# Tuning a minibinder against an amino acid decarboxylase

The target was an amino acid decarboxylase from Lacticaseibacillus rhamnosus, possibly just one domain of it: MSDYPVPTYTTTVTQSDVTLIATVTVIGRDLLITITGGDHPHIGDVLTLTKDQPIQTIRYPSHDNRFHKDDLLALPSAKALQPLLPGSCTILAGLHIDHISKVQIQAALDLSHKLAPELMTWLKHQTFATSRPHYYGPDESPA

The starting design was an 89-residue helical minibinder: GEYYESEYEFLEKVGYEILKLVEEGNNEEAWKLFRKAMTDEDLKYLAKQNGEDFDEAVKRVFVGFAMFFMDDEEEDAEELFKILAKYRQ

Computed backbone of the complex, before any changes:
Amino acid sequence: MSDYPVPTYTTTVTQSDVTLIATVTVIGRDLLITITGGDHPHIGDVLTLTKDQPIQTIRYPSHDNRFHKDDLLALPSAKALQPLLPGSCTILAGLHIDHISKVQIQAALDLSHKLAPELMTWLKHQTFATSRPHYYGPDESPA
Amino acid sequence: GEYYESEYEFLEKVGYEILKLVEEGNNEEAWKLFRKAMTDEDLKYLAKQNGEDFDEAVKRVFVGFAMFFMDDEEEDAEELFKILAKYRQ
Repeated sequence: MSDYPVPTYTTTVTQSDVTLIATVTVIGRDLLITITGGDHPHIGDVLTLTKDQPIQTIRYPSHDNRFHKDDLLALPSAKALQPLLPGSCTILAGLHIDHISKVQIQAALDLSHKLAPELMTWLKHQTFATSRPHYYGPDESPA
Repeated sequence: GEYYESEYEFLEKVGYEILKLVEEGNNEEAWKLFRKAMTDEDLKYLAKQNGEDFDEAVKRVFVGFAMFFMDDEEEDAEELFKILAKYRQ
């Protein structure tokens, strides 16, 4: 049947009463990924990358951000996916747990490393179109 | 004494204090402060949750702590671990 990638993929990982939910949305050859969790999931940080572009991070201002480094939850996945990316990738991350304990903080970081192989394995099994735009040389013109 | 409303706030302050100790060359005290914040009980629990031995857990937890609370890049956090962990006992 068709080798089109699935339009969405979701996986969850849980440790020490912390759950991270990763959702991948395929847009053509590009990936939109969310990594969220906790009592009040939100978007605290945005990472952008391509296979050939460095990972860049934008952080939203926080009113009461207990886990202000939400990009650290996405970074293992960004690094693992980068060499496999068919196009651009944007990762939105945010975790908020009321009265988070030190064990839960470390669990969130540990879970970020467990998500990365899940996402990498999923991506490896997808097939994306490889069509490229045609460019004309300096002495050519399209008809 | 000091008053902390959450463990997050406690660890933020620990990270700041470790940074100051390292900047002053007080590497042994920086290690001791980390180990007061992340006890044997904490590290044994986290090791079990990740199916790793204790020494593996200590390294992983320290590197994560340094990245999160001390704003280190992973490579810098790993180098700091090498420097400080010589004081583990």

The site centred on a target helix carrying charged K102 and D110, polar Q106, and hydrophobic V103, I105 and L109. Binder D42 formed a salt bridge with target K102, and binder R60 formed another with target D110. Nearby, binder Y8 and F68 reached a second stretch of the target, from R66 to L72.

All structures and binding outcomes here came from evaluating computed models, and none was measured. Each variant added mutations to the incumbent, the best binder design up to that point.

## 1. S6N and F68L

Compared with the starting design, this variant was predicted to bind better. Binder F68 had rested against target F67, K69, L72 and L109, and the smaller leucine kept only K69 and L72. Position 6 had no lasting contact either way, and binder Y8 lost a hydrogen bond to target H68. These contacts did not explain the gain, but both mutations were carried forward.

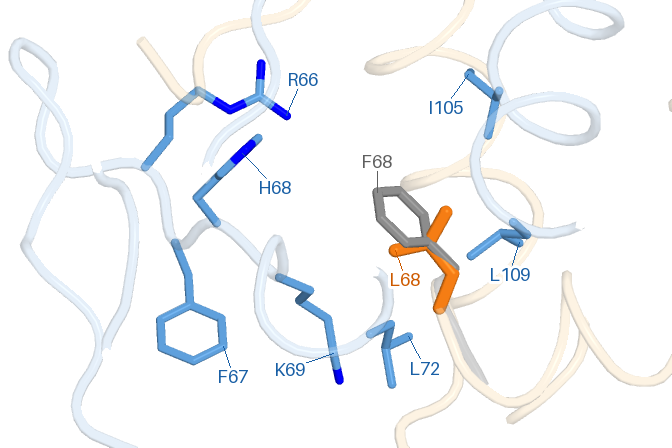
F68L near target F67, K69, L72 and L109, with the old side chain in gray, the new one in orange and target residues in blue. The close-ups each come from a single predicted structure, whose polar contacts are dashed; the text follows the consensus of the predictions, so the two can differ.

## 2. Y4Q, E9L and E12P

In the model, these mutations seemed highly unfavorable to binding. None of the original residues had held a steady contact, yet the variant could not be placed reliably on the target. Proline lacks the backbone hydrogen that helices depend on, so E12P may have disrupted the binder's first helix.

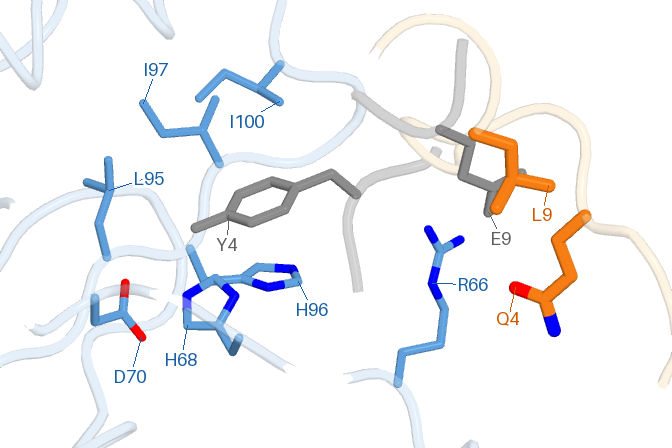
E9L and Y4Q laid onto the incumbent's pose, near target R66, H68 and H96.

## 3. E2D, E9D and E12D

For predicted binding, shortening these three glutamates was harmful. Binder D9 gained a salt bridge to target R66 and binder D2 grazed target H68 and H96, while binder Y8 lost its packing on target I100. Aspartate suits helices less well than glutamate, which may have offset the new charge pair.

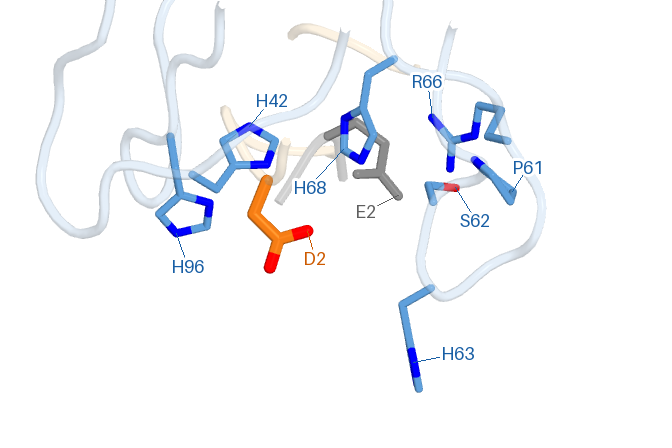
E2D near target R66, H68 and H96.

## 4. Y8F and V61L

Computed affinity fell far below the incumbent's. Binder Y8 had lain against target I100 and I105, and binder V61 against target Q106. The mutations removed a hydroxyl and added bulk, respectively, but with no trustworthy model of the complex, neither could be singled out.

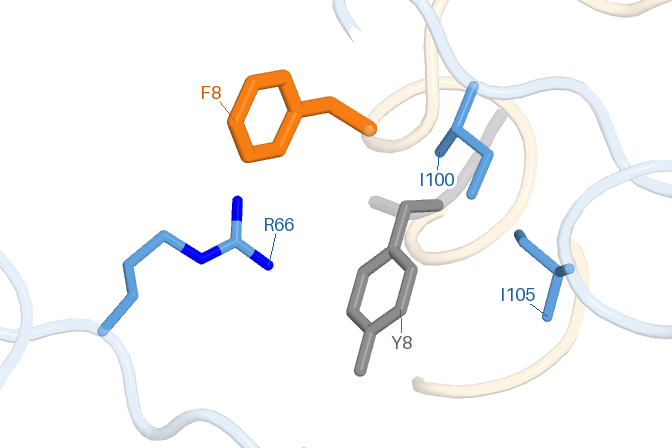
Y8F laid onto the incumbent's pose, beside target R66, I100 and I105.

## 5. E2L, E7W and R60Y

If tested, this variant would be expected to come out far behind the incumbent. Binder E7 had hydrogen-bonded to the backbone of target K102, and binder R60 had paired with target D110. No dependable pose emerged, perhaps because aromatic rings were poor substitutes for those charged groups.

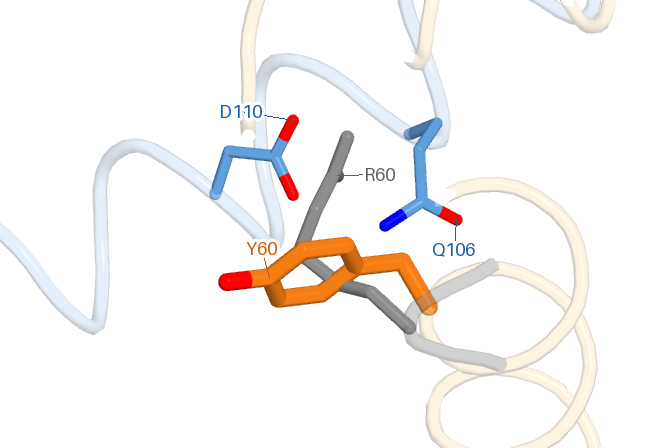
R60Y laid onto the incumbent's pose, beside target Q106 and D110.

## 6. L11F, L68H and E74D

This variant's modelled binding was judged far worse. Binder L11 had leaned on target K102, and binder L68 on target K69 and L72, while binder E74 had only brushed target K79. A bulkier ring at 11 or a polar one at 68 may have spoiled the packing, though the new pose was too uncertain to tell.

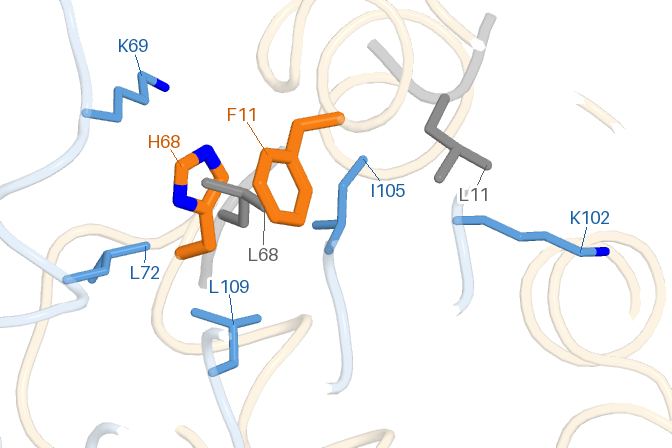
L68H and L11F with target K69, L72 and K102.

## 7. E7D, M38F and G64N

Placed in the incumbent, these mutations appeared favorable to predicted binding. In the binder's fourth helix, G64 had hardly reached target L109. Asparagine, whose amide can both donate and accept hydrogen bonds, bonded to target Q106 and D110 and packed against Q106 and L109.

In a binder loop, F38 kept methionine's contact with target K102 and extended it to Q106. Binder D7 retained glutamate's contacts with target S101 and K102, and its backbone gained a hydrogen bond to that of target I100. Binder N6 also met target H99 and binder N50 bonded to target K114, although binder Y8 left target I100. The credit could not be divided, and all three mutations joined the incumbent.

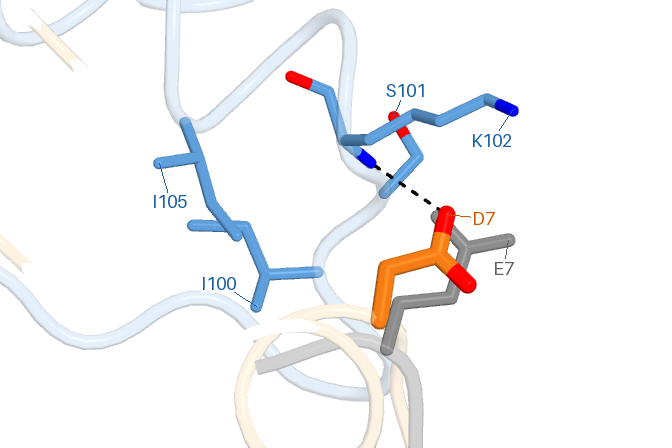
E7D beside target I100, S101, K102 and I105.

## 8. N6Q and F38L

Predicted affinity was roughly retained. Binder Q6 gave up asparagine's contacts with target H99 and I100, binder L38 only skimmed target K102, and binder D7 lost its backbone bond to target I100. Those contacts apparently mattered little in this combination. With nothing gained, the incumbent stayed.

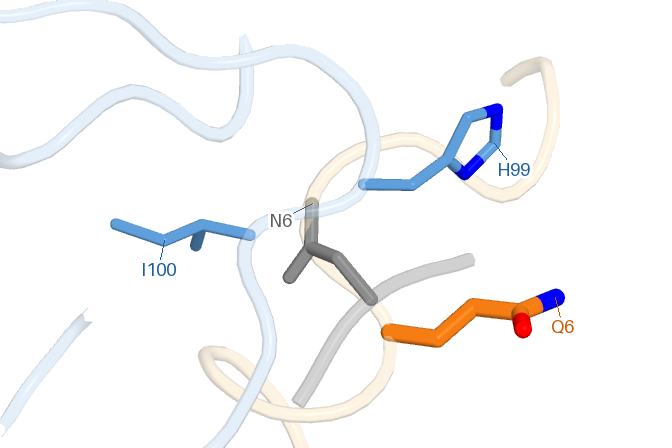
N6Q beside target H99 and I100.

## 9. E9S, N64D and F69I

The prediction put this variant far behind the incumbent. The binder adopted a different pose, with its D64 near the like-charged target D70 and its residue 69 no longer against target I105. In the old pose, D64 would have faced target D110, so repulsion may have encouraged the shift.

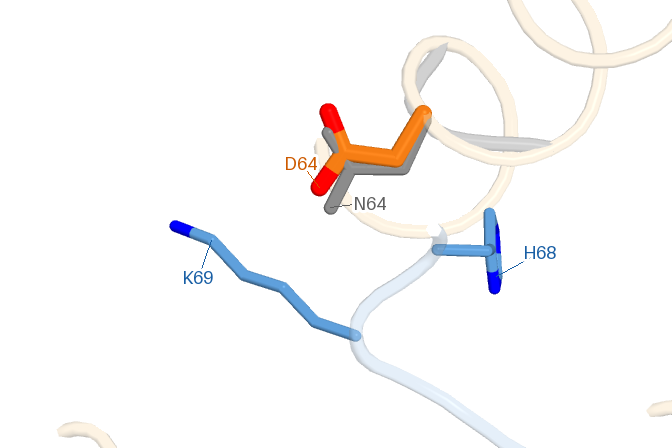
N64D near target H68 and K69, with the old binder laid onto the new pose.

## 10. D7S, E12K and F38Q

For modelled binding, this trio was very harmful. Binder S7 still lay against target S101 and K102 but lacked aspartate's hydrogen bonds, and binder K12 merely grazed target H68. Binder Q38 kept only a faint contact with target Q106, suggesting that a polar amide replaced the hydrophobic ring poorly.

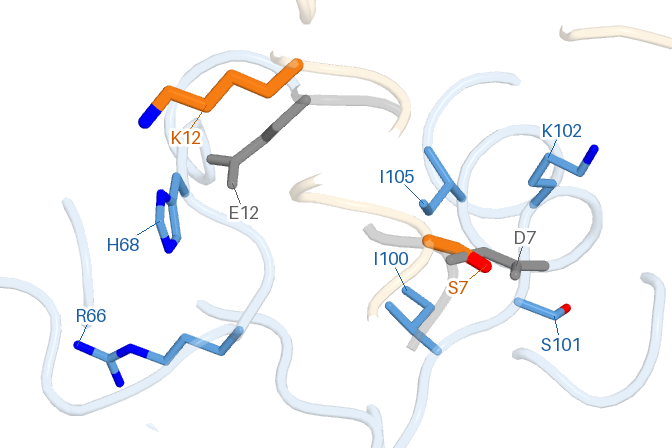
D7S and E12K with target H68, I100, S101 and K102.

## 11. E12D and F38K

Set against the incumbent, this variant was predicted to bind far worse. Binder F38 had packed against target K102 and Q106, so lysine there would put two positive charges together. That explanation remained tentative, since no reliable pose was found and E12D could also have weakened the binder's first helix.

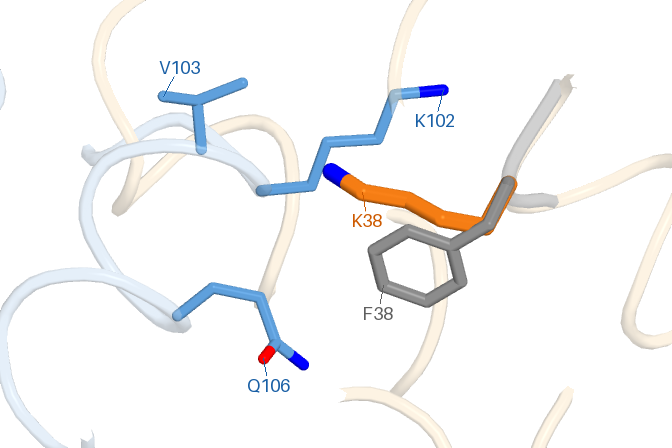
F38K laid onto the incumbent's pose, beside target K102, V103 and Q106.

## 12. D7H and Y8L

Together, these mutations seemed inconsequential for computed binding. Binder H7 lost aspartate's hydrogen bonds, while binder L8 kept tyrosine's contact with target I105 and added target F67. Binder E73 also gained a salt bridge to target K79. Gains and losses may have balanced, and the incumbent was kept.

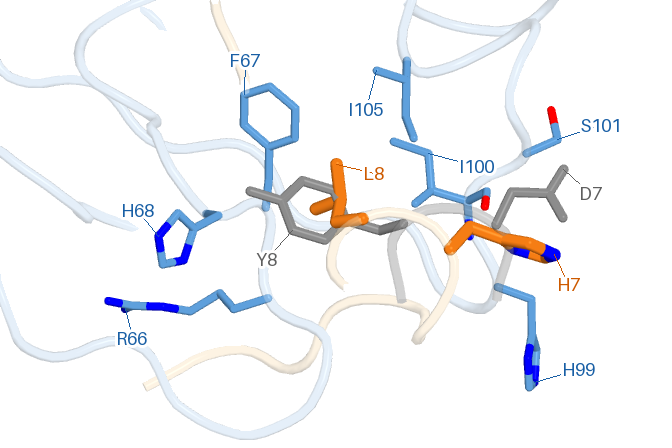
D7H and Y8L with target F67, I100, S101 and I105.

## 13. E12I and R60W

This pair was detrimental to predicted binding. Binder position 12 remained without a steady partner, while tryptophan at 60 traded the salt bridge with target D110 for a glancing contact with target Q106. Binder N50 also swapped its bond to target K114 for one to target Q15. Losing the charge pair plausibly contributed.

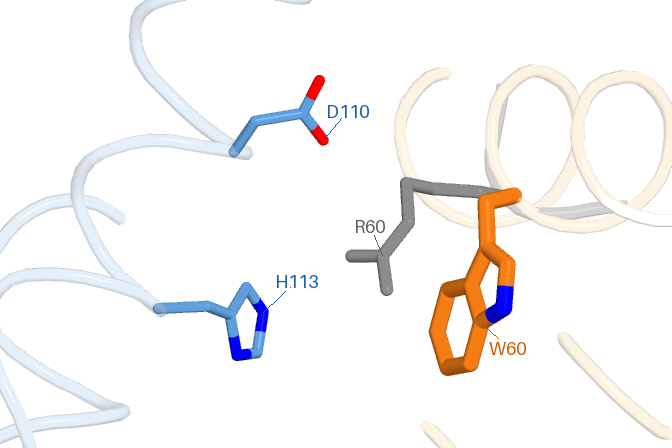
R60W near target D110 and H113.

## 14. N50E, R60Y and N64I

Expected affinity was greatly diminished. All three original binder residues had engaged target D110 through hydrogen bonds or a salt bridge. The mutations brought in a negative charge, removed a positive one and replaced an amide with hydrocarbon, which probably explains why no convincing pose was found.

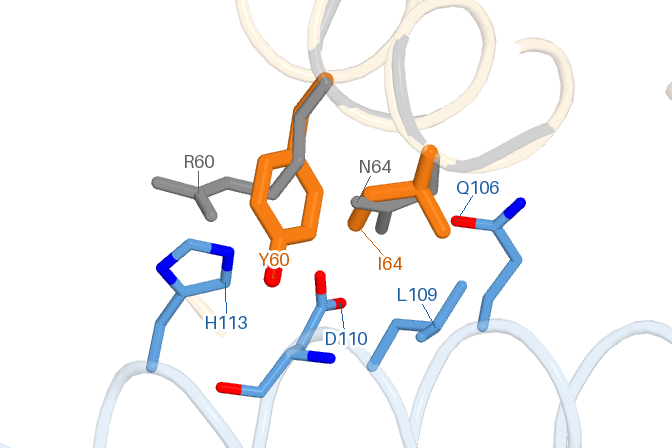
N64I and R60Y laid onto the incumbent's pose, beside target Q106, L109 and D110.

## 15. Y8F, R60K and F69Y

In a test, this variant would be expected to trail the incumbent by a wide margin. Binder F8 still met target I105, and binder K60 preserved the salt bridge to target D110. However, binder Y69 scarcely reached target I105, and binder N64 lost its packing on target Q106 and its bond to D110. Conservative substitutions may thus have disturbed their neighbours' fit.

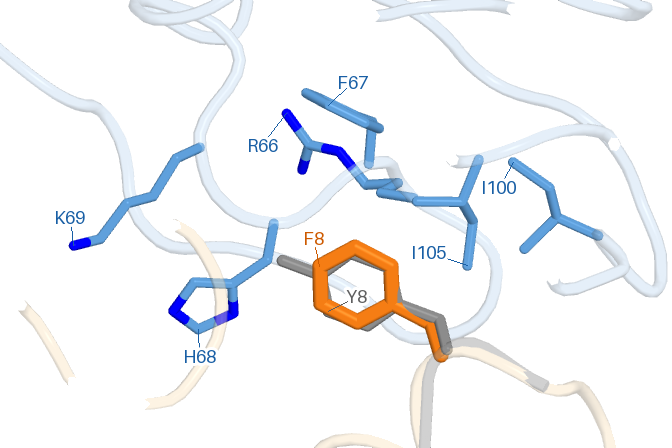
Y8F near target F67, I100 and I105.

## 16. L11T, D42Y and M67K

The computed binding of this variant was judged far worse. Binder Y42 hydrogen-bonded to the backbone of target K102 and V103 but forfeited the salt bridge to K102, which binder T11 now only brushed. Binder K67 gained a bond to target H113, while binder N50 lost its bonds to target D110 and K114. The new contacts apparently could not repay those losses.

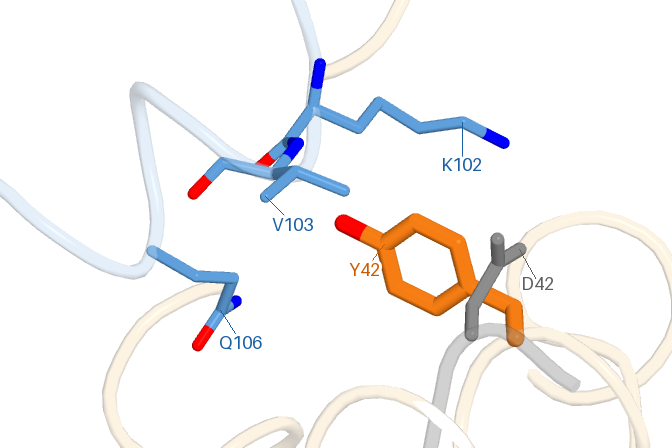
D42Y beside target K102, V103 and Q106.

## The final design and what the target wants

The best design was variant 7, carrying S6N, E7D, M38F, G64N and F68L: GEYYENDYEFLEKVGYEILKLVEEGNNEEAWKLFRKAFTDEDLKYLAKQNGEDFDEAVKRVFVNFAMLFMDDEEEDAEELFKILAKYRQ

It was predicted to bind far better than the starting design, and its interface was modelled with confidence.

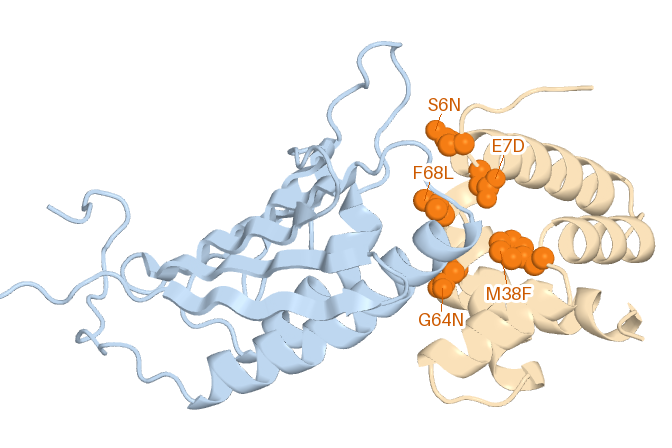
The final complex, with the target in pale blue, the binder in pale orange and side chains that differ from the start as orange spheres.

Every variant combined mutations, so lessons about single positions are inferences. The predictions favored polar partners for target Q106 and D110: asparagines at binder positions 50 and 64, and arginine at 60. Every variant replacing one of these fared worse, even with lysine at 60. Around target K102, they favored aspartate at binder position 42, leucine at 11 and a hydrophobic residue at 38, where phenylalanine and leucine both served.

They also favored leucine at binder position 68, against target K69 and L72, and phenylalanine at 69, against target I105. Binder positions 6 to 8 tolerated some changes, although both variants containing Y8F did badly.

The predictions argued against acidic residues facing target D110, glutamine or lysine at binder position 38, and trading away the salt bridges to target K102 and D110. Binder E9 and E12 also looked best left alone: they made little contact, yet every variant that changed either lost ground.